# Tuning a minibinder against a periplasmic heavy metal sensor

The binder covered a largely helical surface on a periplasmic heavy metal sensor from Ignavibacteria. Three stretches of the target formed this surface: a tryptophan among charged residues, a polar helix carrying a methionine, and a mostly hydrophobic segment near the C-terminus. All structures and changes in binding described here were predicted by computation, and none was measured.

Target sequence: MKKYFLFLIILLTASGVFGQVKEEDKRRPKPWEKIEQLEKAKLIEVLDLDEQTAIKFFSRRKEHQKQMRDLMDSRENMLKELEKNIKEKGTKDGYYTDQVNKILEIEKQMSLAKQNFFKSLNDLFTPEKIAKLTVFEYKFRREIAQSLMGRKRPED

Starting binder, 79 residues: SAETIIAMIVRKLRSILSQISDAQAVEQLQELKKDDPDIDLSVDESLTPAEQKEQLLAKVAEYLQNEPEFRDKAFDLLF

The two are predicted to dock like this:
Amino acid sequence: MKKYFLFLIILLTASGVFGQVKEEDKRRPKPWEKIEQLEKAKLIEVLDLDEQTAIKFFSRRKEHQKQMRDLMDSRENMLKELEKNIKEKGTKDGYYTDQVNKILEIEKQMSLAKQNFFKSLNDLFTPEKIAKLTVFEYKFRREIAQSLMGRKRPED
Amino acid sequence: SAETIIAMIVRKLRSILSQISDAQAVEQLQELKKDDPDIDLSVDESLTPAEQKEQLLAKVAEYLQNEPEFRDKAFDLLF
């Protein structure tokens, strides 16, 4: 199990010689397909998913990720507009308050979307599996950042 | 929009890479070629490491323009 976790990290850092070790999987698709398949394999392992559960989970997760991308895109555009208005100095304080409140409303929608995604998994997952998913995403994102910096990966 | 998503990815990469030297950042960005031989990560060797880093980030941005599925996946991995 530790070998497959380390294997995923190496592929993300472009240390990919280890990622080209002979495996039972199909030969090399495009790199983003390989990364996606390895992330899915690790999630199946960590969450102990059967095939039918995994199909439902990944479908719902893909939709959730799209929703989050759309919300983050909207927030970024509003932040850019706010920055522009500050630089131009032509905006009244009430308008700034309105802009800030709209950005905060998007952040509230992002939090609600995450909550609704977890609720949508109640037919598939125990509360323990929801917790494992939460920890996995935190650790995985941290490990991606460390790998992009070329730093030694933790063994645990 | 695609432009916004790409700008967010590049900004996130720049933020992460700001924790290492510019020369190391150039090395790490060029490691992406091992995972995708189609990406052009060549640098102008007459540039400083800081300038080479920005050159490579611009090439990553161009690659993401042409690869929407990779762009979405990269975003989901980083955010």
């Amino acid at each position: 199990m530790k070998k497959y976790f380390l294997f995923l990290i190496i592929l993300l850092t472009a240390s990919g010689v280890f990622g080209q070790v002979k495996e039972e999987d199909k030969r090399r698709p495009k790199p983003w397909e390989k990364i996606e398949q390895l992330e899915k394999a690790k999630l199946i392992e960590v969450l102990d998913l059967d095939e039918q559960t995994a199909i439902k989970f990944f479908s719902r997760r893909k939709e959730h990720q799209k929703q989050m991308r759309d919300l983050m895109d909207s927030r970024e555009n509003m932040l850019k507009e706010l920055e522009k208005n500050i630089k131009e100095k032509g905006t009244k304080d009430g308008y700034y308050t309105d802009q800030v409140n709209k950005i905060l409303e998007i952040e509230k929608q992002m939090s609600l979307a995450k909550q609704n995604f977890f609720k949508s998994l109640n037919d598939l997952f125990t509360p323990e599996k929801i917790a494992k998913l939460t920890v996995f995403e935190y650790k995985f994102r941290r490990e991606i950042a460390q790998s992009l910096m070329g730093r030694k990966r933790p063994e645990d | 929009s695609a432009e916004t998503i790409i700008a967010m990815i590049v900004r996130k990469l720049r933020s992460i890479l700001s924790q290492i030297s510019d020369a190391q950042a150039v090395e790490q960005l060029q490691e992406l070629k091992k995972d995708d031989p189609d990406i052009d990560l060549s640098v102008d060797e007459s540039l400083t490491p800081a300038e080479q880093k920005e050159q490579l980030l611009a090439k990553v941005a161009e690659y993401l323009q042409n690869e929407p599925e990779f762009r979405d996946k990269a975003f989901d991995l980083l955010f």

At the start, the binder's helix 1 ran from target D73, E76 and N77 to target L148 and M149. Helix 2 touched target M149 and G150, while helix 4 reached all three stretches. Each variant was compared with its parent, the best design up to that point. Edits always refer to binder residues.

## 1. M8→A

The edit M8→A in helix 1 caused a large predicted loss. Methionine had lain against target M72 and E76, whereas alanine reached only E76. The binder also moved, and its T4 lost a hydrogen bond to target N77. A long, flexible nonpolar side chain was probably needed to span the gap to target M72.

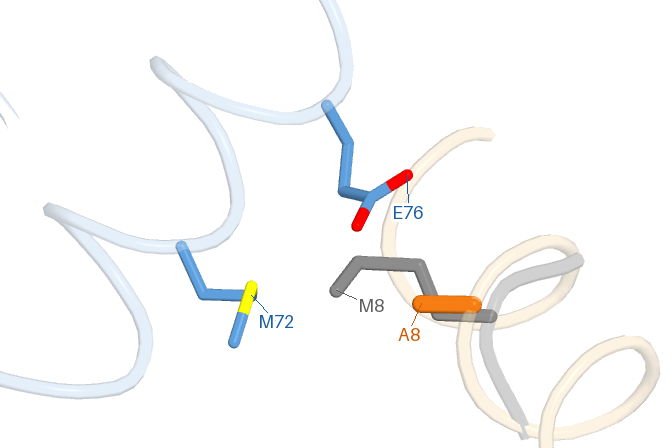
M8→A beside target M72 and E76, with the old side chain in gray, the new one in orange and target residues in blue. In every panel, a dashed line is a polar contact in that particular model; the description keeps to bonds found in a majority of the models.

## 2. L17→F and D76→A

With L17→F in helix 1 and D76→A in helix 4, predicted affinity decreased. Position 17 only grazed target L148 with either side chain. Binder D76 had rested against target Q65 and formed a salt bridge with R69, while alanine merely brushed target Q65 and R141. Losing those polar contacts was a plausible cause, although the two edits were not separated.

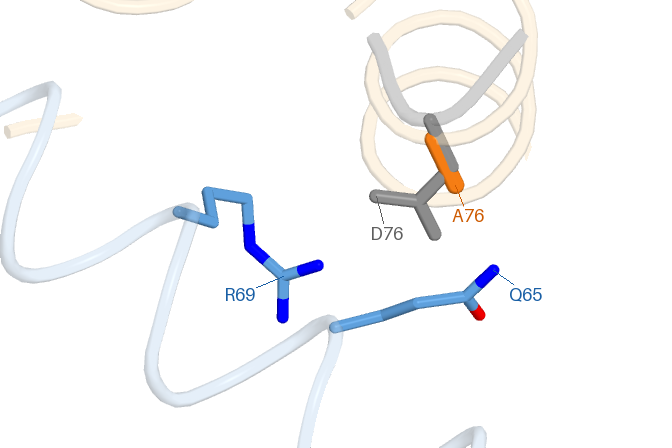
D76→A with target Q65 and R69.

## 3. K73→I

K73→I in helix 4 outperformed the parent in silico. Lysine had formed a salt bridge with target E36. Isoleucine gave up the charge pair but still touched E36, and it added contact with target W32. As the binder settled differently, its L13 moved from target L148 to W32, its L32 joined the same ring, and its D35 met target P31.

Covering the tryptophan with nonpolar side chains apparently mattered more than the salt bridge. This variant became the parent.

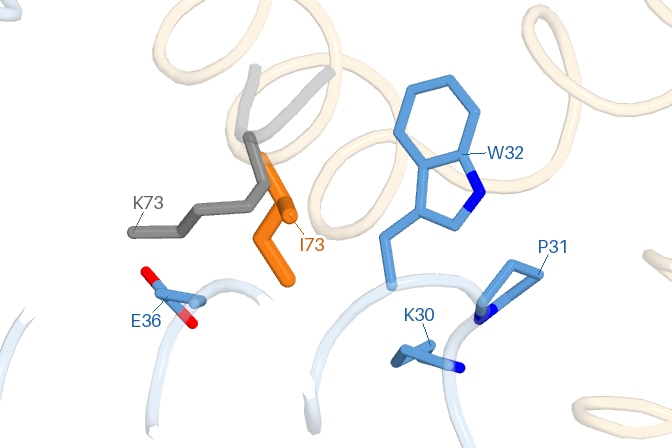
K73→I with target K30, P31, W32 and E36.

## 4. T4→V

Predicted affinity was far lower after T4→V in helix 1. Threonine had sat against target D73, E76 and N77, with a hydrogen bond to N77. The variant could not be placed reliably, so its contacts were unknown. Valine has nearly the same shape but lacks the hydroxyl, which suggested that this polar patch needed a hydrogen-bonding partner.

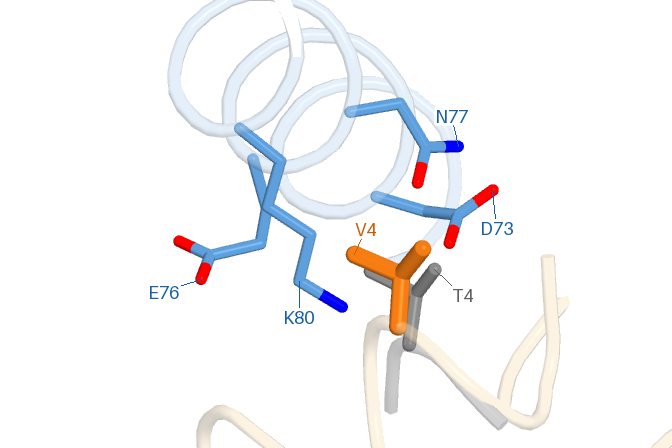
T4→V, overlaid on the parent's pose, near target D73, E76, N77 and K80.

## 5. F70→Y and I73→F

Two helix 4 edits, F70→Y and I73→F, together produced a predicted loss. Binder F70 had touched target P31 and W32, and tyrosine kept only W32. Phenylalanine at 73 retained target W32 and E36 and added I35. However, the binder moved, and its L13 and L32 both left the tryptophan. The extra bulk of either edit may have disturbed that cluster.

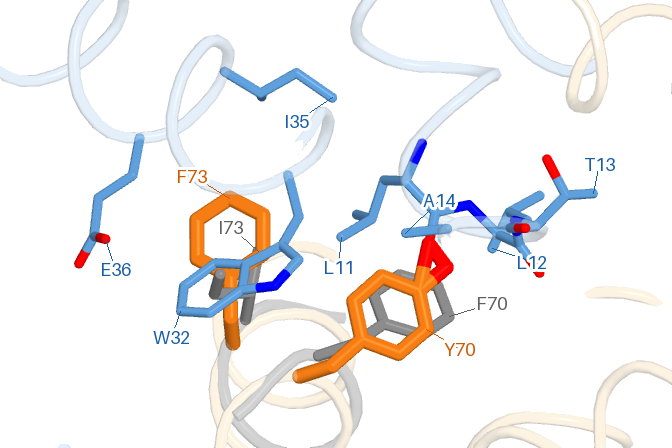
I73→F and F70→Y near target W32, I35 and E36, with the parent overlaid on the new pose.

## 6. L13→Q

L13→Q in helix 1 underperformed by a wide margin in silico. Leucine had leaned on target W32, and no dependable binding arrangement emerged with glutamine. An amide is costly to bury without hydrogen-bond partners, so it probably suited the nonpolar surroundings of the ring poorly.

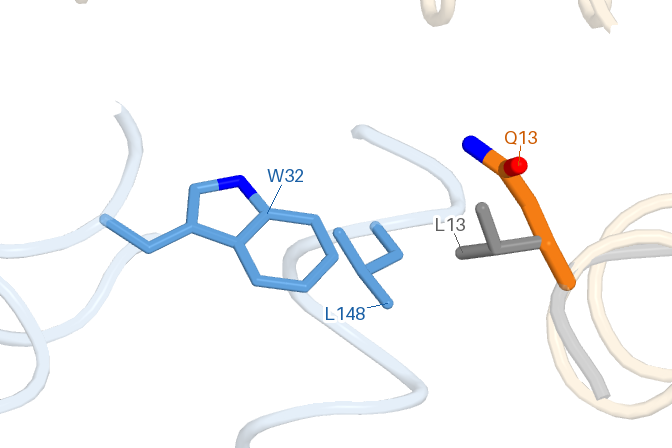
L13→Q, overlaid on the parent's pose, with target W32 and L148.

## 7. I5→W and L77→F

Combining I5→W in helix 1 with L77→F in helix 4 sharply decreased predicted affinity. Tryptophan kept isoleucine's contact with target D73 and added R69. Binder L77 had touched target W32 and I35, with its backbone hydrogen-bonded to R141. Phenylalanine instead met target I35, E39, F140 and I144, without that bond.

The binder was displaced, and its L13 left target W32. The larger rings may have found new neighbors at the expense of overall fit, but neither could be blamed alone.

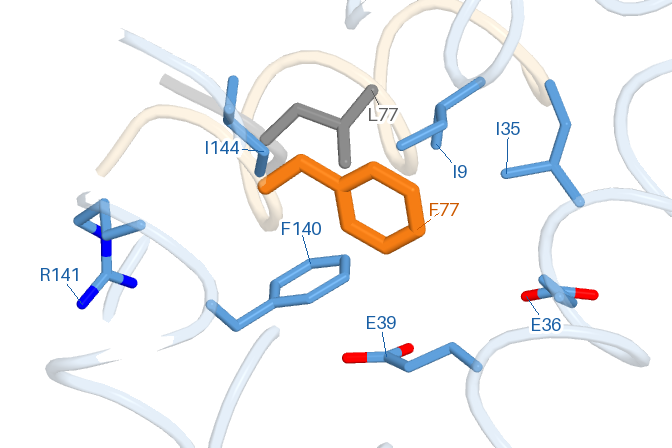
L77→F among target I35, E39, F140, R141 and I144.

## 8. L17→F and D76→E

A large predicted loss followed L17→F paired with D76→E. In the parent, L17 had only skimmed target L148, whereas D76 had touched target Q65, paired with R69 and hydrogen-bonded to R141 through its backbone. The variant's placement was too uncertain to give contacts. Glutamate keeps the negative charge, so its extra length was a likely problem, though L17→F may have contributed.

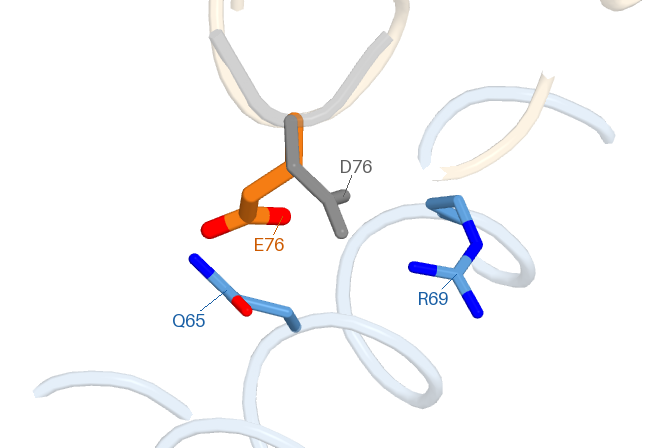
D76→E, overlaid on the parent's pose, with target Q65 and R69.

## 9. M8→Y and L77→W

The variant with M8→Y and L77→W had much lower predicted affinity. Binder M8 had contacted target M72 and E76, and binder L77 had contacted target W32 and I35. No trustworthy complex was obtained after the edits. Rigid aromatic rings may have fitted poorly where slimmer chains had sat, at one site or both.

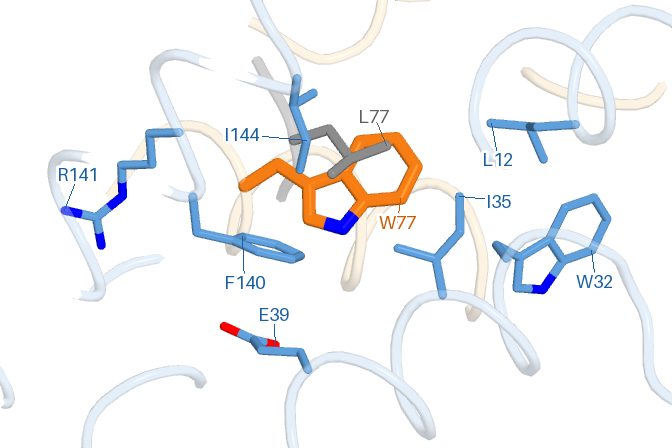
L77→W among target W32, I35, F140, R141 and I144.

## 10. D76→Q

On its own, D76→Q brought a large predicted loss. Glutamine could not reproduce aspartate's salt bridge to target R69, and the binder's position was left unresolved. This edit both removed the charge and lengthened the side chain. Since the glutamate variant had also fared badly, length was a reasonable suspect.

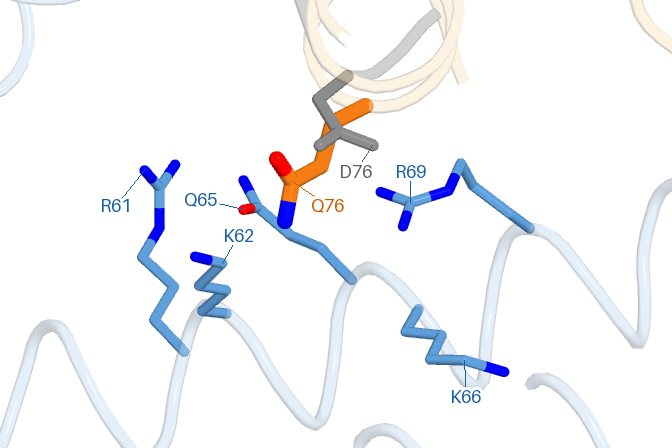
D76→Q, overlaid on the parent's pose, near target K62, Q65, K66 and R69.

## 11. A7→S

A7→S in helix 1 left predicted affinity essentially unchanged. Alanine had made no consistent target contact, while serine formed a hydrogen bond to target K80. Elsewhere, binder L32 lost contact with target P31, and binder D35 lost a hydrogen bond to the backbone of target W32. The new bond may have been offset, or worth little in competition with water. The edit was not kept.

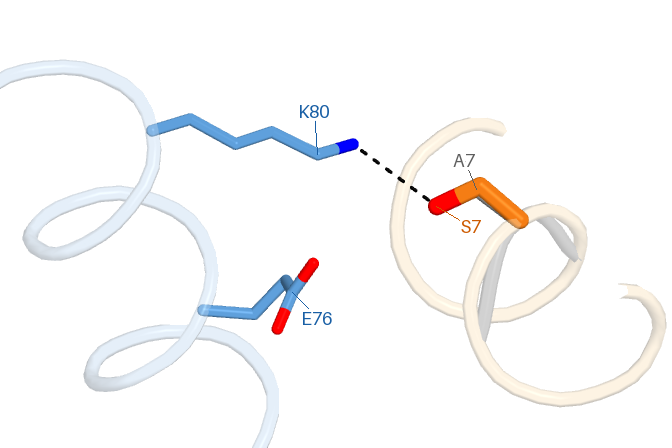
A7→S with target E76 and K80.

## 12. E31→Y and L77→V

Predicted affinity decreased steeply with E31→Y in helix 2 and L77→V in helix 4. Binder E31 had formed a salt bridge with target R153, which tyrosine could not supply. Valine offered less reach than the leucine that had met target W32 and I35. Either change could have mattered, and the modelled complex was too uncertain to distinguish them.

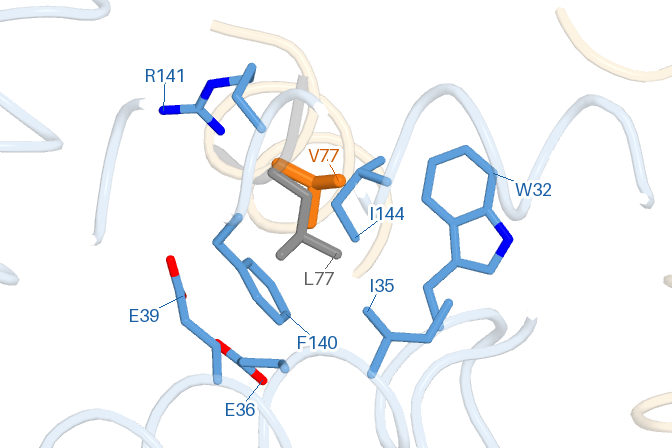
L77→V, overlaid on the parent's pose, near target W32, I35, R141 and I144.

## 13. K33→F and F70→E

K33→F in helix 2 and F70→E in helix 4 together gave a predicted gain. Lysine had lacked a lasting target contact, and its replacement lay against target P31. Glutamate at 70 preserved the old contacts with target P31 and W32, added K30, and hydrogen-bonded to the backbone of W32 and E33. Binder D38 also gained a salt bridge to target K30.

The first turn of a helix exposes backbone NH groups that suit a carboxylate. Binder E70 probably capped the target helix in this way, despite the nearby negative charge of target E33. Both edits joined K73→I in the new parent.

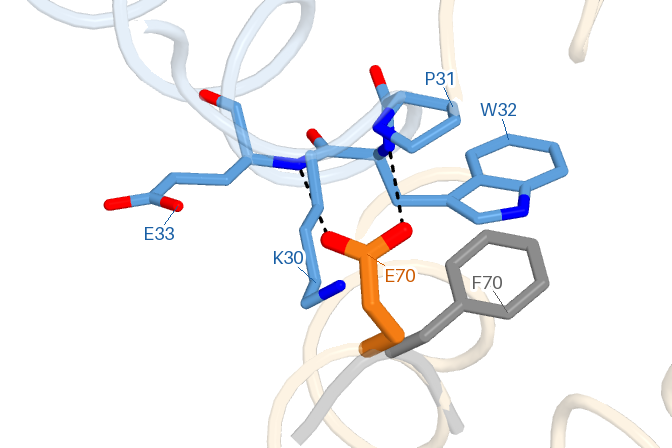
F70→E with target K30, P31, W32 and E33.

## 14. E70→F

The reversal E70→F greatly underperformed the new parent in silico. Phenylalanine could not accept glutamate's hydrogen bonds from the backbone of target W32 and E33, and no reliable placement was found. Because binder F33 remained, this variant isolated position 70 and showed that glutamate was important in this background. Whether F33 also helped stayed open.

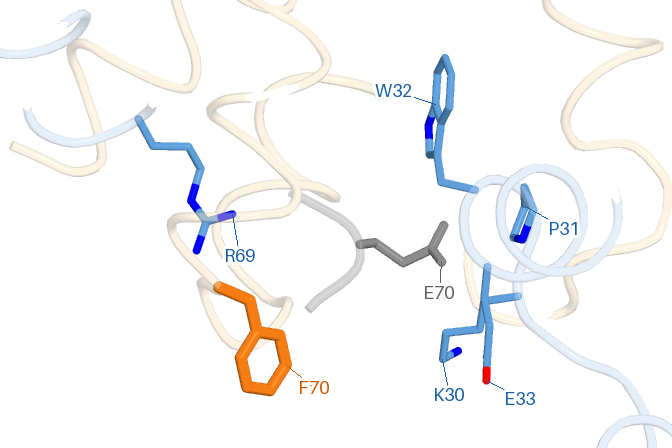
E70→F, overlaid on the parent's pose, near target K30, P31, W32 and E33.

## 15. Q28→K

Q28→K in helix 2 was about neutral in silico. Glutamine had touched target L148, M149 and G150 and hydrogen-bonded to the G150 backbone. Lysine retained only L148, while binder L77 picked up target F140. The glutamine's hydrogen bond therefore seemed dispensable, and the parent was retained.

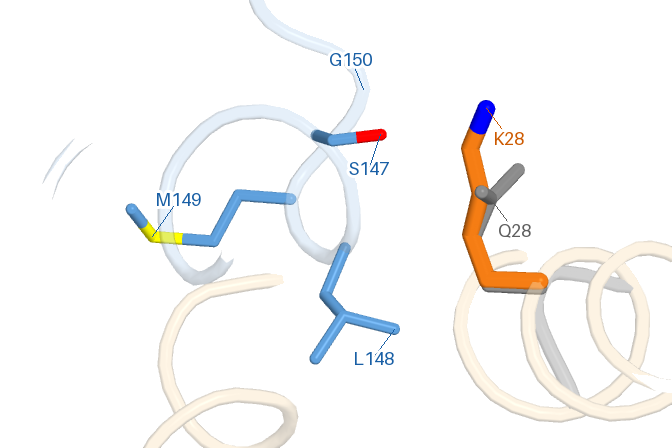
Q28→K with target S147, L148, M149 and G150.

## 16. A7→E and F79→L

Predicted affinity held roughly steady with A7→E in helix 1 and F79→L at the C-terminus. Alanine had scarcely reached target K80, and glutamate formed a salt bridge with it. Phenylalanine had rested on target M72, whereas leucine made only glancing contact with M72 and R141. These effects may have cancelled, or both may have been small. Neither edit was carried forward.

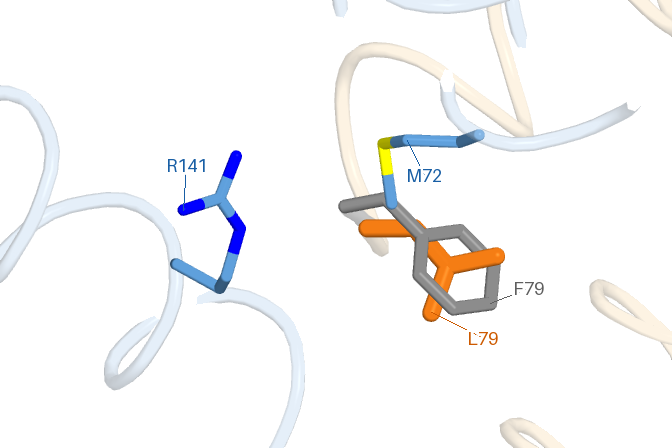
F79→L with target M72 and R141.

## 17. Q19→E and Q28→R

Q19→E in helix 1 and Q28→R in helix 2 roughly matched the parent in silico. Position 19 touched target M149 before and after. Arginine kept the contacts with target L148, M149 and G150, but hydrogen-bonded to the backbone of S147 and L148 instead of G150. This looked like an even exchange, and the parent stayed.

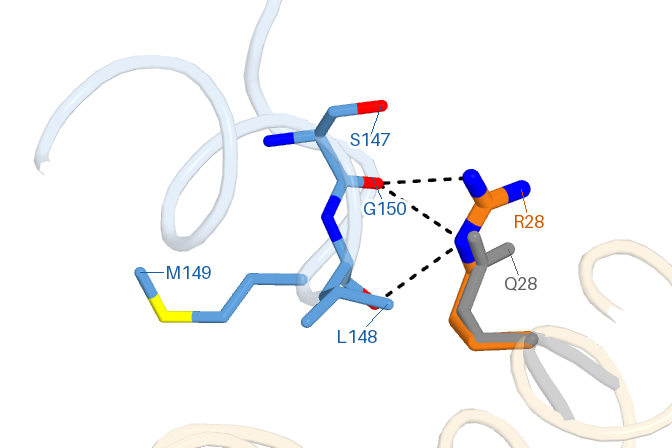
Q28→R near target S147, L148, M149 and G150, with the parent overlaid on the new pose.

## 18. D76→N

D76→N made no appreciable difference to predicted affinity and was not adopted. Asparagine stayed against target Q65 and replaced the salt bridge to R69 with hydrogen bonds to both residues. It is neutral but close to aspartate in size. Taken with the alanine, glutamate and glutamine variants, made on earlier parents, this suggested that a short polar side chain mattered more than charge.

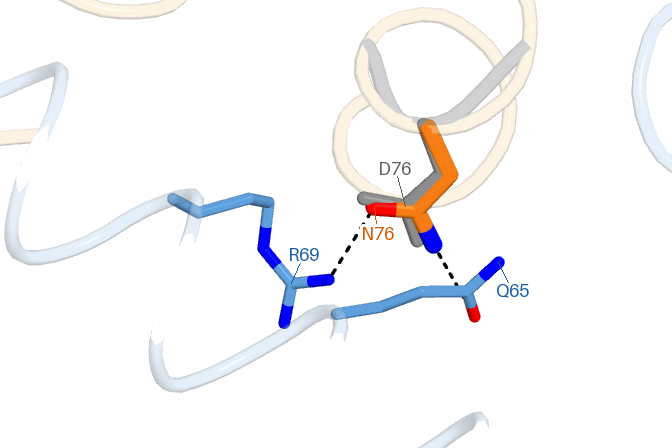
D76→N with target Q65 and R69.

## The best design and what the target favored

Variant 13 was the best overall. It carried K33→F, F70→E and K73→I, and its predicted affinity was far higher than that of the starting binder.

Final binder: SAETIIAMIVRKLRSILSQISDAQAVEQLQELFKDDPDIDLSVDESLTPAEQKEQLLAKVAEYLQNEPEERDIAFDLLF

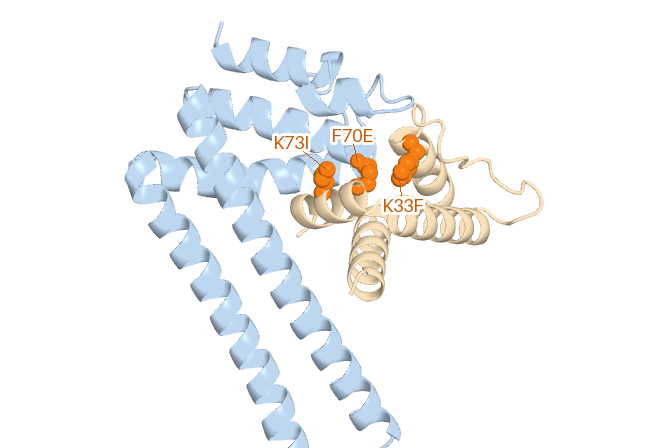
The final complex, with the target in pale blue, the binder in pale orange and side chains that differ from the start as orange spheres.

The predictions favored a binder that surrounded target W32 with nonpolar side chains while satisfying the backbone beside it. Binder L13 and I73, supported by L32, supplied the nonpolar cover, and E70 supplied a carboxylate for the start of the target helix. Glutamine at 13 and a return to phenylalanine at 70 were strongly disfavored.

Along the target's polar helix, the predictions favored a hydroxyl at binder position 4 for target N77, a long flexible chain at 8 for target M72, and a short polar residue, D or N, at 76 for target Q65 and R69. Leucine remained the safest choice at binder position 77, although every replacement came with a second edit. Binder positions 7, 19, 28 and 79 tolerated the changes tried.

The changes to avoid, by these predictions, were removing the hydroxyl at binder position 4, truncating 8 and lengthening 76, and probably also placing aromatic bulk at 73 or 77.